# A nanobody against a Paenibacillus zinc-finger domain

This site posed a mixed chemical problem: a binder had to cover aromatic and aliphatic side chains while accommodating the carboxylates and exposed backbone beside them. The target was a transcription factor zinc-finger domain-containing protein from Paenibacillus, and the binder was a nanobody.

Target sequence: MEDKMDFICPVCGYDELKQPPYDEKGNESFDVCLCCGFEFGVDDMLFTFEAYRKEWLSNGAKWFFANIQSDNWSVDDQLKNIEKIKPMYTPYNRRKR

Starting nanobody: EVQLLESGGGLVQAGDSLRLSCAASGRTFGINAMGWFRQAPGKEREFVAAIRFFLELTYYADSVKGRFTISRDNAKNTVYLQMNSLKPEDTAIYYCAATSSGGLLLKLLTGNADYWGQGTQVTVSS

The two are predicted to dock like this:
Amino acid sequence: MEDKMDFICPVCGYDELKQPPYDEKGNESFDVCLCCGFEFGVDDMLFTFEAYRKEWLSNGAKWFFANIQSDNWSVDDQLKNIEKIKPMYTPYNRRKR
Amino acid sequence: EVQLLESGGGLVQAGDSLRLSCAASGRTFGINAMGWFRQAPGKEREFVAAIRFFLELTYYADSVKGRFTISRDNAKNTVYLQMNSLKPEDTAIYYCAATSSGGLLLKLLTGNADYWGQGTQVTVSS
């Protein structure tokens, strides 16, 4: 059973994902976050969430799908949503290392 | 409609370098990623490299990491594949591919791209 907190992007905190990025068994959704552009199951092979976040922030926190960016959007406020993510979703890391 | 035209293939010796180009023309506005596949005789087409236009992220097959570099010239709607330290097993027809699907990079990486070029032959003799 999914709840609202499971729809949060672990990279950027965007909280309106269409489905959880990973299911209960850890299988990737292969969806893309419309804010930061992270594609779950693809970008995991190259980046940790933290590394992708740094790259995204250094490029100005641009929206992948800018049409849905609200006028009052704040990256700092959105990043706070990451704290709400339940710890059971541990994505595969391209480096288990 | 989008058309992809590859160039730069040829016959080279093992250890040589080649640079492939893929020029996109037509309705290119919606393309968000481009890449390269290759198909050797008797084998299935395989992923080689891709570049995602958002953040200019690059992706490589393990067999080419460190030897091949994909890059993009935004002004010319062109992507390049710099192939260094070529080996006989790199011999193949190299296909350019592109996708306009928002956020579905997986389609490009798995060979389900929206647009394909006709291919350019690369032959590496030992």

Numbering is sequential along each chain, with no antibody scheme applied. All structures and binding changes were computed, not measured. Each trial made replacements in the template, meaning the best design so far, and was compared with it.

## 1. R52I and L104Q

Binder R52, in CDR2, lay against target G37, hydrogen-bonded to its backbone and formed a salt bridge with target D43. Binder L104, in CDR3, only grazed target F30 and E39. The variant was predicted to bind far less tightly. No reliable pose emerged, and the two replacements could not be judged separately.

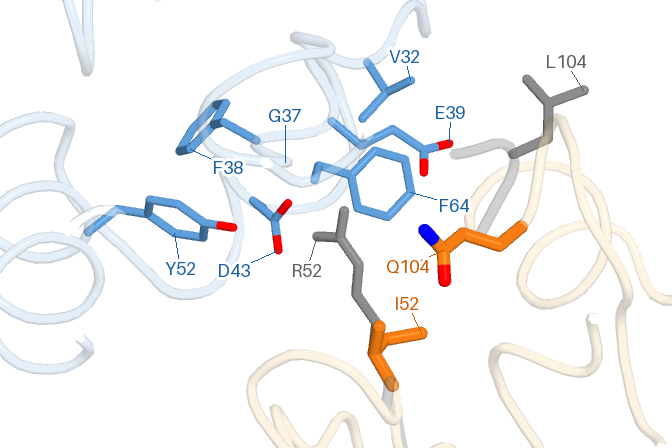
R52I and L104Q overlaid on the template's pose near target G37, E39 and D43, with old side chains gray, new ones orange and target residues blue. Dashes in these pictures mark polar contacts in a single prediction; only those that persist from model to model count as bonds in the text.

## 2. R52V

This time the arginine that reached target G37 and D43 was replaced alone. Predicted binding deteriorated sharply, again without a dependable pose. Valine is short and cannot donate a side-chain hydrogen bond, so the loss of those polar links was the likely cause.

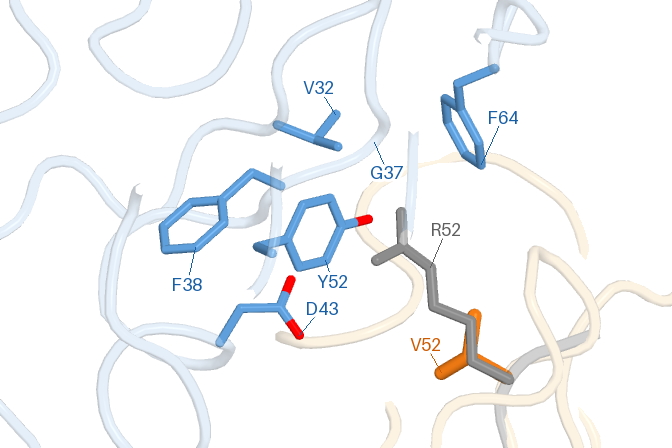
R52V overlaid on the template's pose near target G37 and D43.

## 3. R52K

The same arginine, with its links to target G37 and D43, became lysine. This was a predicted gain for binding, and the variant became the template. Lysine kept both polar interactions, while binder F54 gained contact with target W56. A slimmer cation may have let the loop settle better.

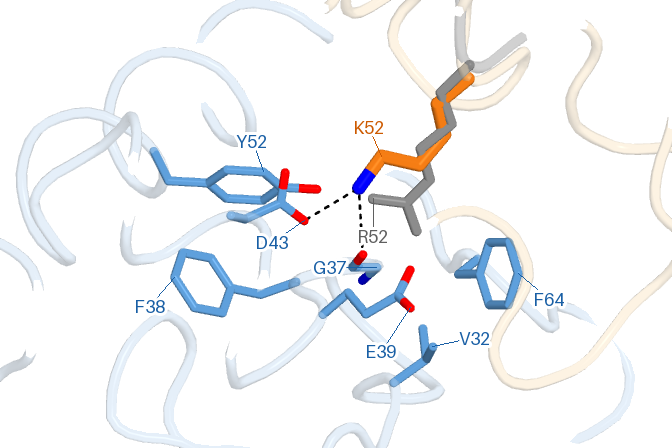
R52K with target G37 and D43.

## 4. L105Y

Binder L105, in CDR3, rested on target V42 and hydrogen-bonded through its backbone to target E39. With tyrosine, the complex was expected to form less readily. Both contacts survived, so they did not explain the loss.

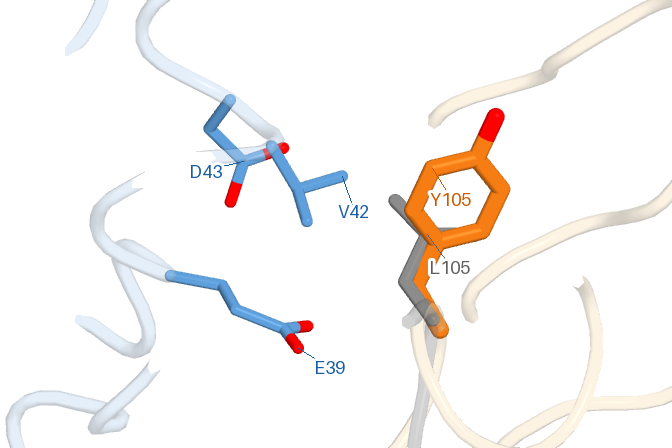
L105Y with target E39, V42 and D43.

## 5. F54P

Binder F54, in CDR2, nestled among target C36, G37, W56, K62, W63 and F64. The modelled interaction suffered badly with proline, and no convincing pose was found. Removing the ring probably emptied this largely nonpolar site, and proline may also have distorted the loop.

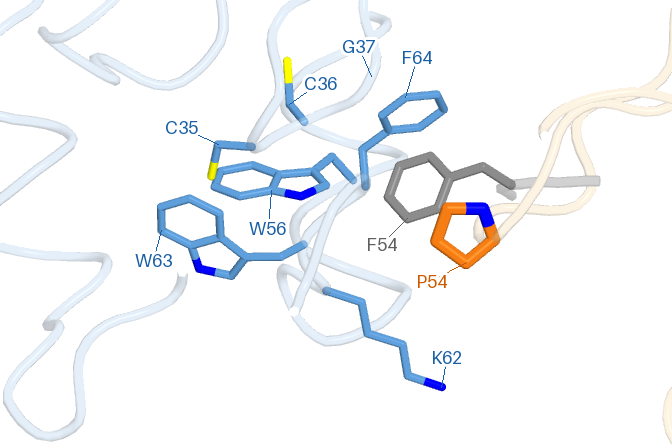
F54P with target C36, G37, W56, K62, W63 and F64.

## 6. N32S

Binder N32, in CDR1, just brushed target F64. The model suggested that the serine variant might well bind as tightly as the template, which was retained. Serine made no lasting contact, consistent with a peripheral position.

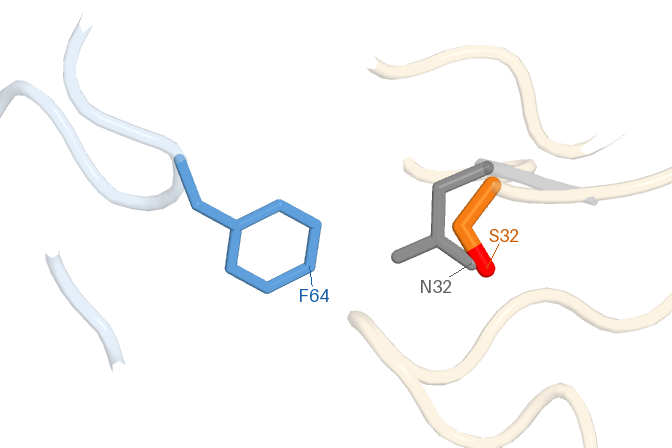
N32S with target F64.

## 7. K52N and L104F

Binder K52 linked target G37 and D43, while binder L104 made glancing contact with target E39. Computed binding deteriorated severely, with no trustworthy pose. Asparagine lacks lysine's reach and charge, a plausible cause, although phenylalanine may have contributed.

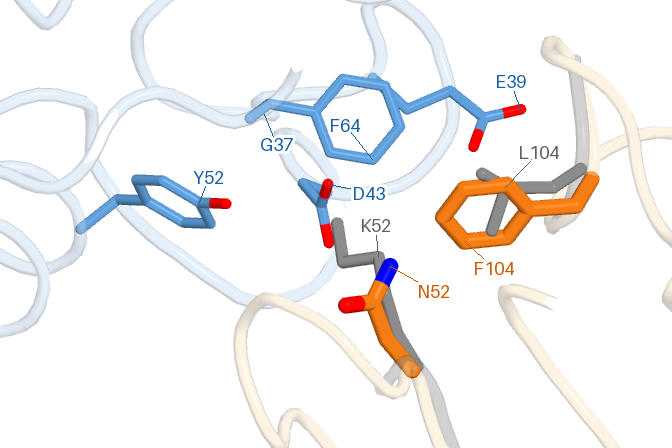
K52N and L104F overlaid on the template's pose near target G37, E39 and D43.

## 8. L57R and L105G

Binder L57, in CDR2, lay against target F47 and Y52, and binder L105 covered target V42. The pair was a large predicted loss and left the pose uncertain. Charge at an aromatic patch, or the missing side chain and added flexibility at 105, could have been responsible.

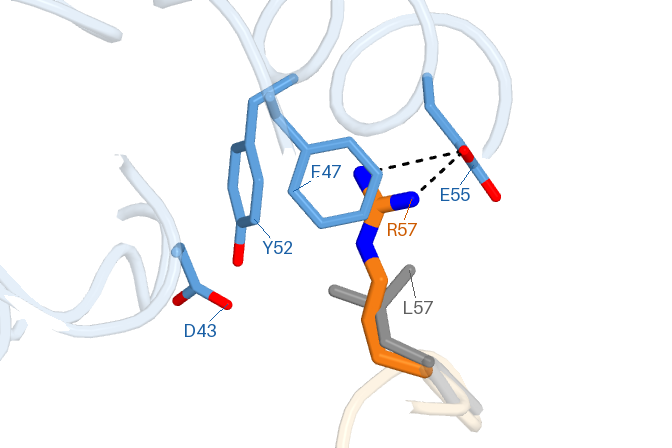
L57R with target D43, F47, Y52 and E55.

## 9. L104Y and L105I

Binder L104 scarcely reached target E39, whereas L105 contacted target E39 and V42. The complex was predicted to form more readily, and both replacements entered the template. Y104 hydrogen-bonded to target D31 and lay across D31, V32 and E39, while I105 preserved leucine's contacts. Binder K52 lost its salt bridge. Tyrosine's ring and hydroxyl offered the likeliest explanation, though neither replacement was tested alone.

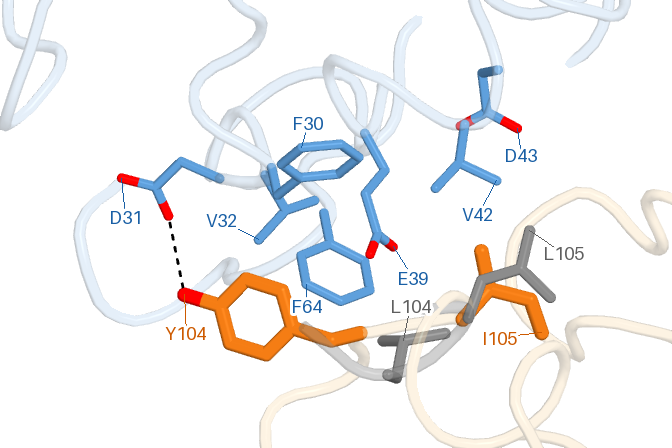
L104Y and L105I with target D31, V32, E39 and V42.

## 10. E56D

Binder E56, in CDR2, had no persistent target contact. The computed interaction was essentially unaffected, and the template stood. Aspartate likewise stayed clear of the target, so shortening this acid apparently mattered little.

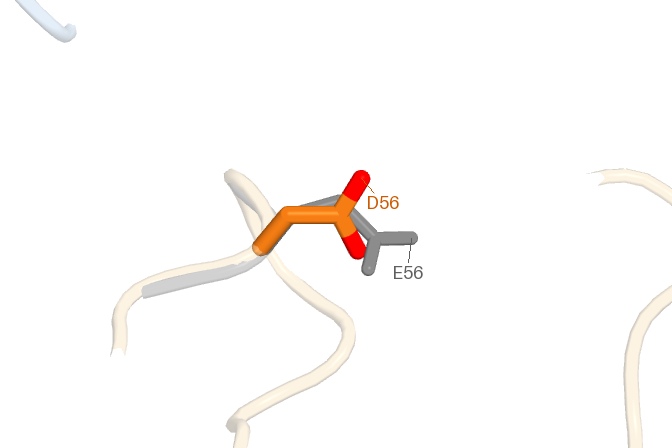
E56D, with no target residue near enough to be drawn.

## 11. L55I

Binder L55, in CDR2, sat against target Y52, W56 and N59 on a helix. The isoleucine variant was expected to bind much less tightly. It kept target Y52 and W56 but exchanged N59 for E55. Binder Y104 lost target D31 and V32, despite new contacts elsewhere, including the restored K52 salt bridge. Branching nearer the backbone may have disturbed how both loops sat.

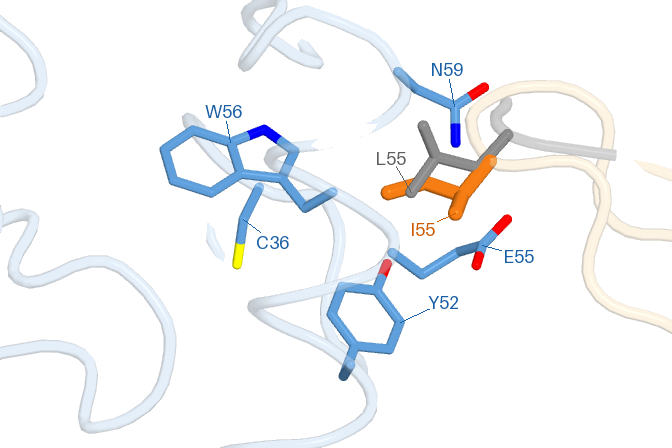
L55I with target Y52, E55, W56 and N59.

## 12. L57I and L106R

Binder L57 now touched only target Y52. Binder L106, in CDR3, covered target F30 and V42, with a backbone hydrogen bond to E39. Predicted binding improved, and both replacements were carried forward. I57 reached target F47 as well as Y52, R106 kept F30 and E39 but released V42, and the K52 salt bridge returned. Fuller aromatic contact and a cation near acidic residues could each have helped.

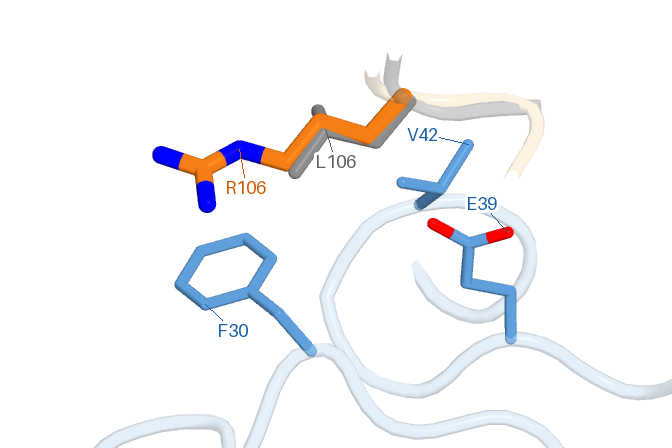
L106R with target F30, E39 and V42.

## 13. G103R

Binder G103, in CDR3, barely met target V32, E39 and F64. Arginine was a computed gain for binding and joined the template. It lay against target L34 and F64, and binder K52 also reached F64 while losing its salt bridge. The added packing presumably outweighed R103's proximity to the like charge of target K18.

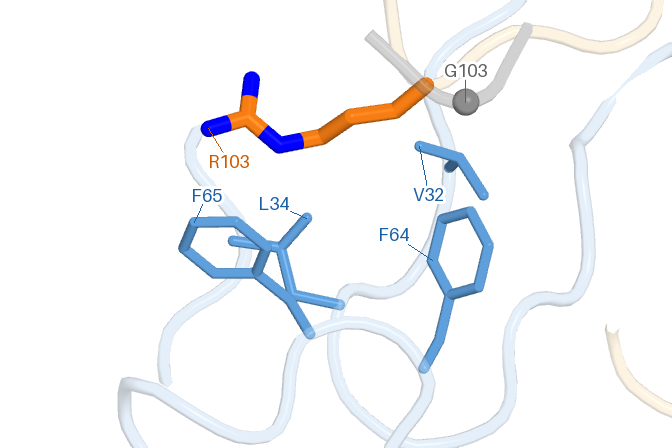
G103R with target V32, L34, F64 and F65.

## 14. K52L and R103V

Binder K52 bonded to the target G37 backbone and touched F64, while binder R103 covered target L34 and F64. The complex was expected to form far less readily, and no pose was secure. Leucine's inability to make the G37 bond fitted the earlier pattern at 52, but valine's shorter reach could also have mattered.

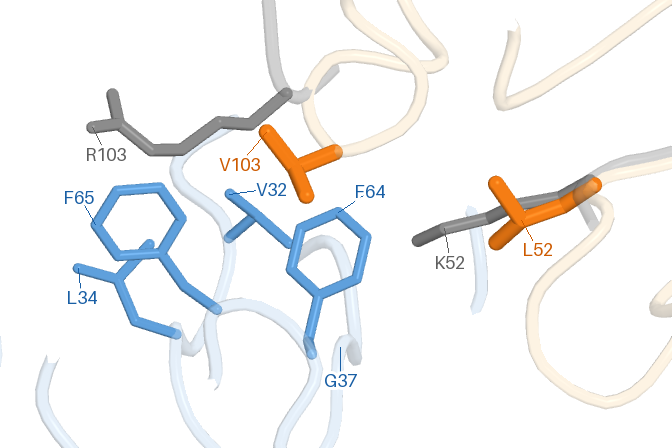
K52L and R103V overlaid on the template's pose near target L34, G37 and F64.

## 15. Y59I

Binder Y59, in CDR2, rested on target V42 and L46 and hydrogen-bonded to D43. The predicted interaction suffered greatly. Isoleucine retained only L46, and although binder K52 regained its salt bridge, both K52 and R103 lost their packing. This position seemed to need tyrosine's combination of ring and hydroxyl.

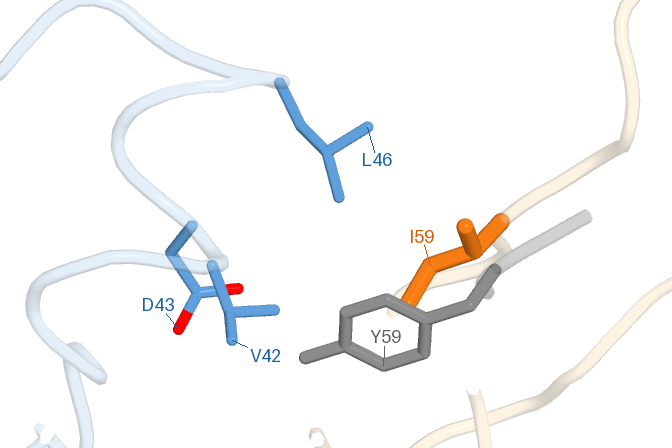
Y59I with target V42, D43 and L46.

## 16. F54A

Binder F54 was seated among target C36, G37, K62, W63 and F64. The alanine variant was modelled as binding far less tightly. It only skimmed K62 and W63, and the pose shifted, moving binder L55 from target Y52 and W56 to C36. New polar links from binder K52 evidently did not compensate, suggesting that the ring anchored CDR2.

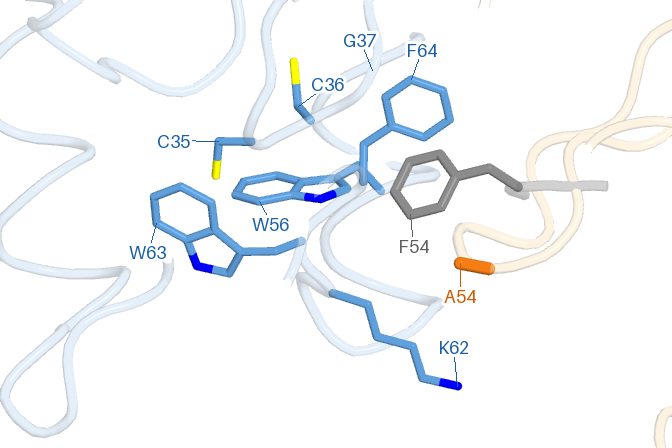
F54A with target C36, G37, K62, W63 and F64.

## 17. F54V and R106H

Binder F54 occupied that same site. Binder R106 by now lay on target F30, hydrogen-bonded to its backbone, and held E39 through both a salt bridge and a backbone hydrogen bond. Predicted binding deteriorated steeply. V54 touched only target F64, H106 lacked the salt bridge and the F30 hydrogen bond, and binder R103 left target L34 and F64. Either replacement could have accounted for the loss.

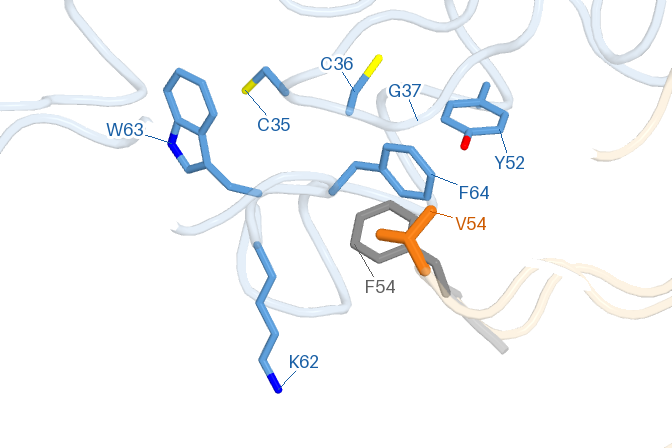
F54V with target C36, G37, K62, W63 and F64.

## 18. R106L

Binder R106, engaged with target F30 and E39, reverted to leucine alone. This was a large predicted loss. Leucine regained target V42 but gave up arginine's side-chain polar links, and binder K52 and R103 lost their packing. In this template, arginine appeared to help position CDR3.

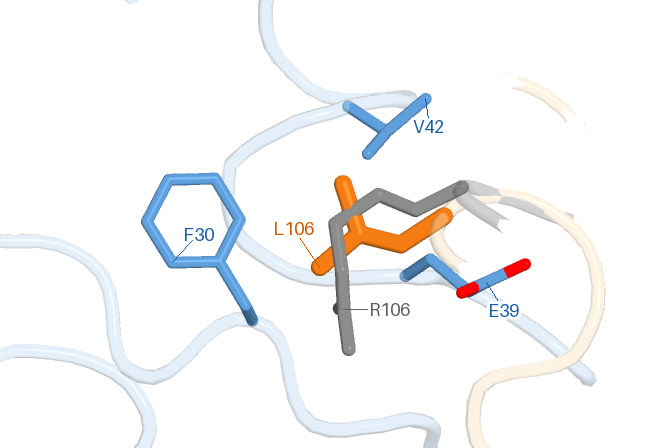
R106L with target F30, E39 and V42.

## The resulting design

The best design came from trial 13 and carried R52K, L57I, G103R, L104Y, L105I and L106R. It was predicted to bind far better than the starting nanobody, with a confidently modelled interface.

Final nanobody: EVQLLESGGGLVQAGDSLRLSCAASGRTFGINAMGWFRQAPGKEREFVAAIKFFLEITYYADSVKGRFTISRDNAKNTVYLQMNSLKPEDTAIYYCAATSSGRYIRKLLTGNADYWGQGTQVTVSS

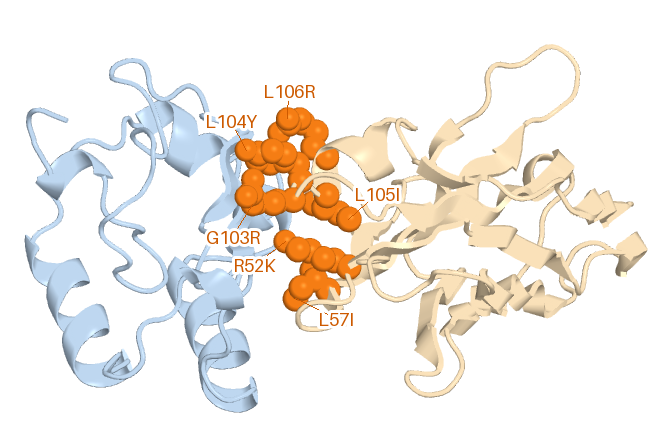
The whole final complex, with the target pale blue, the binder pale orange and side chains that differ from the start as orange spheres.

## What the predictions favored

In CDR2, the predictions favored a long cation at binder 52, preferably lysine, donating to the target G37 backbone. That bond persisted in every template, whereas the D43 salt bridge came and went. They also favored phenylalanine at 54 beside target W63 and F64, leucine at 55 against the helix, an aliphatic residue at 57 over target F47 and Y52, and tyrosine at 59 reaching target D43.

In CDR3, they favored arginine at 103 over target L34 and F64, tyrosine at 104 beside target D31, isoleucine or leucine at 105 on target V42, and arginine at 106 engaging target F30 and E39. The support for Y104, I105 and I57 came only from paired replacements.

Binder positions 32 and 56 tolerated the conservative changes tried. The predictions argued against shorter, uncharged residues at 52, loss of the ring at 54 or 59, isoleucine at 55, tyrosine at 105 and, in the final template, leucine at 106.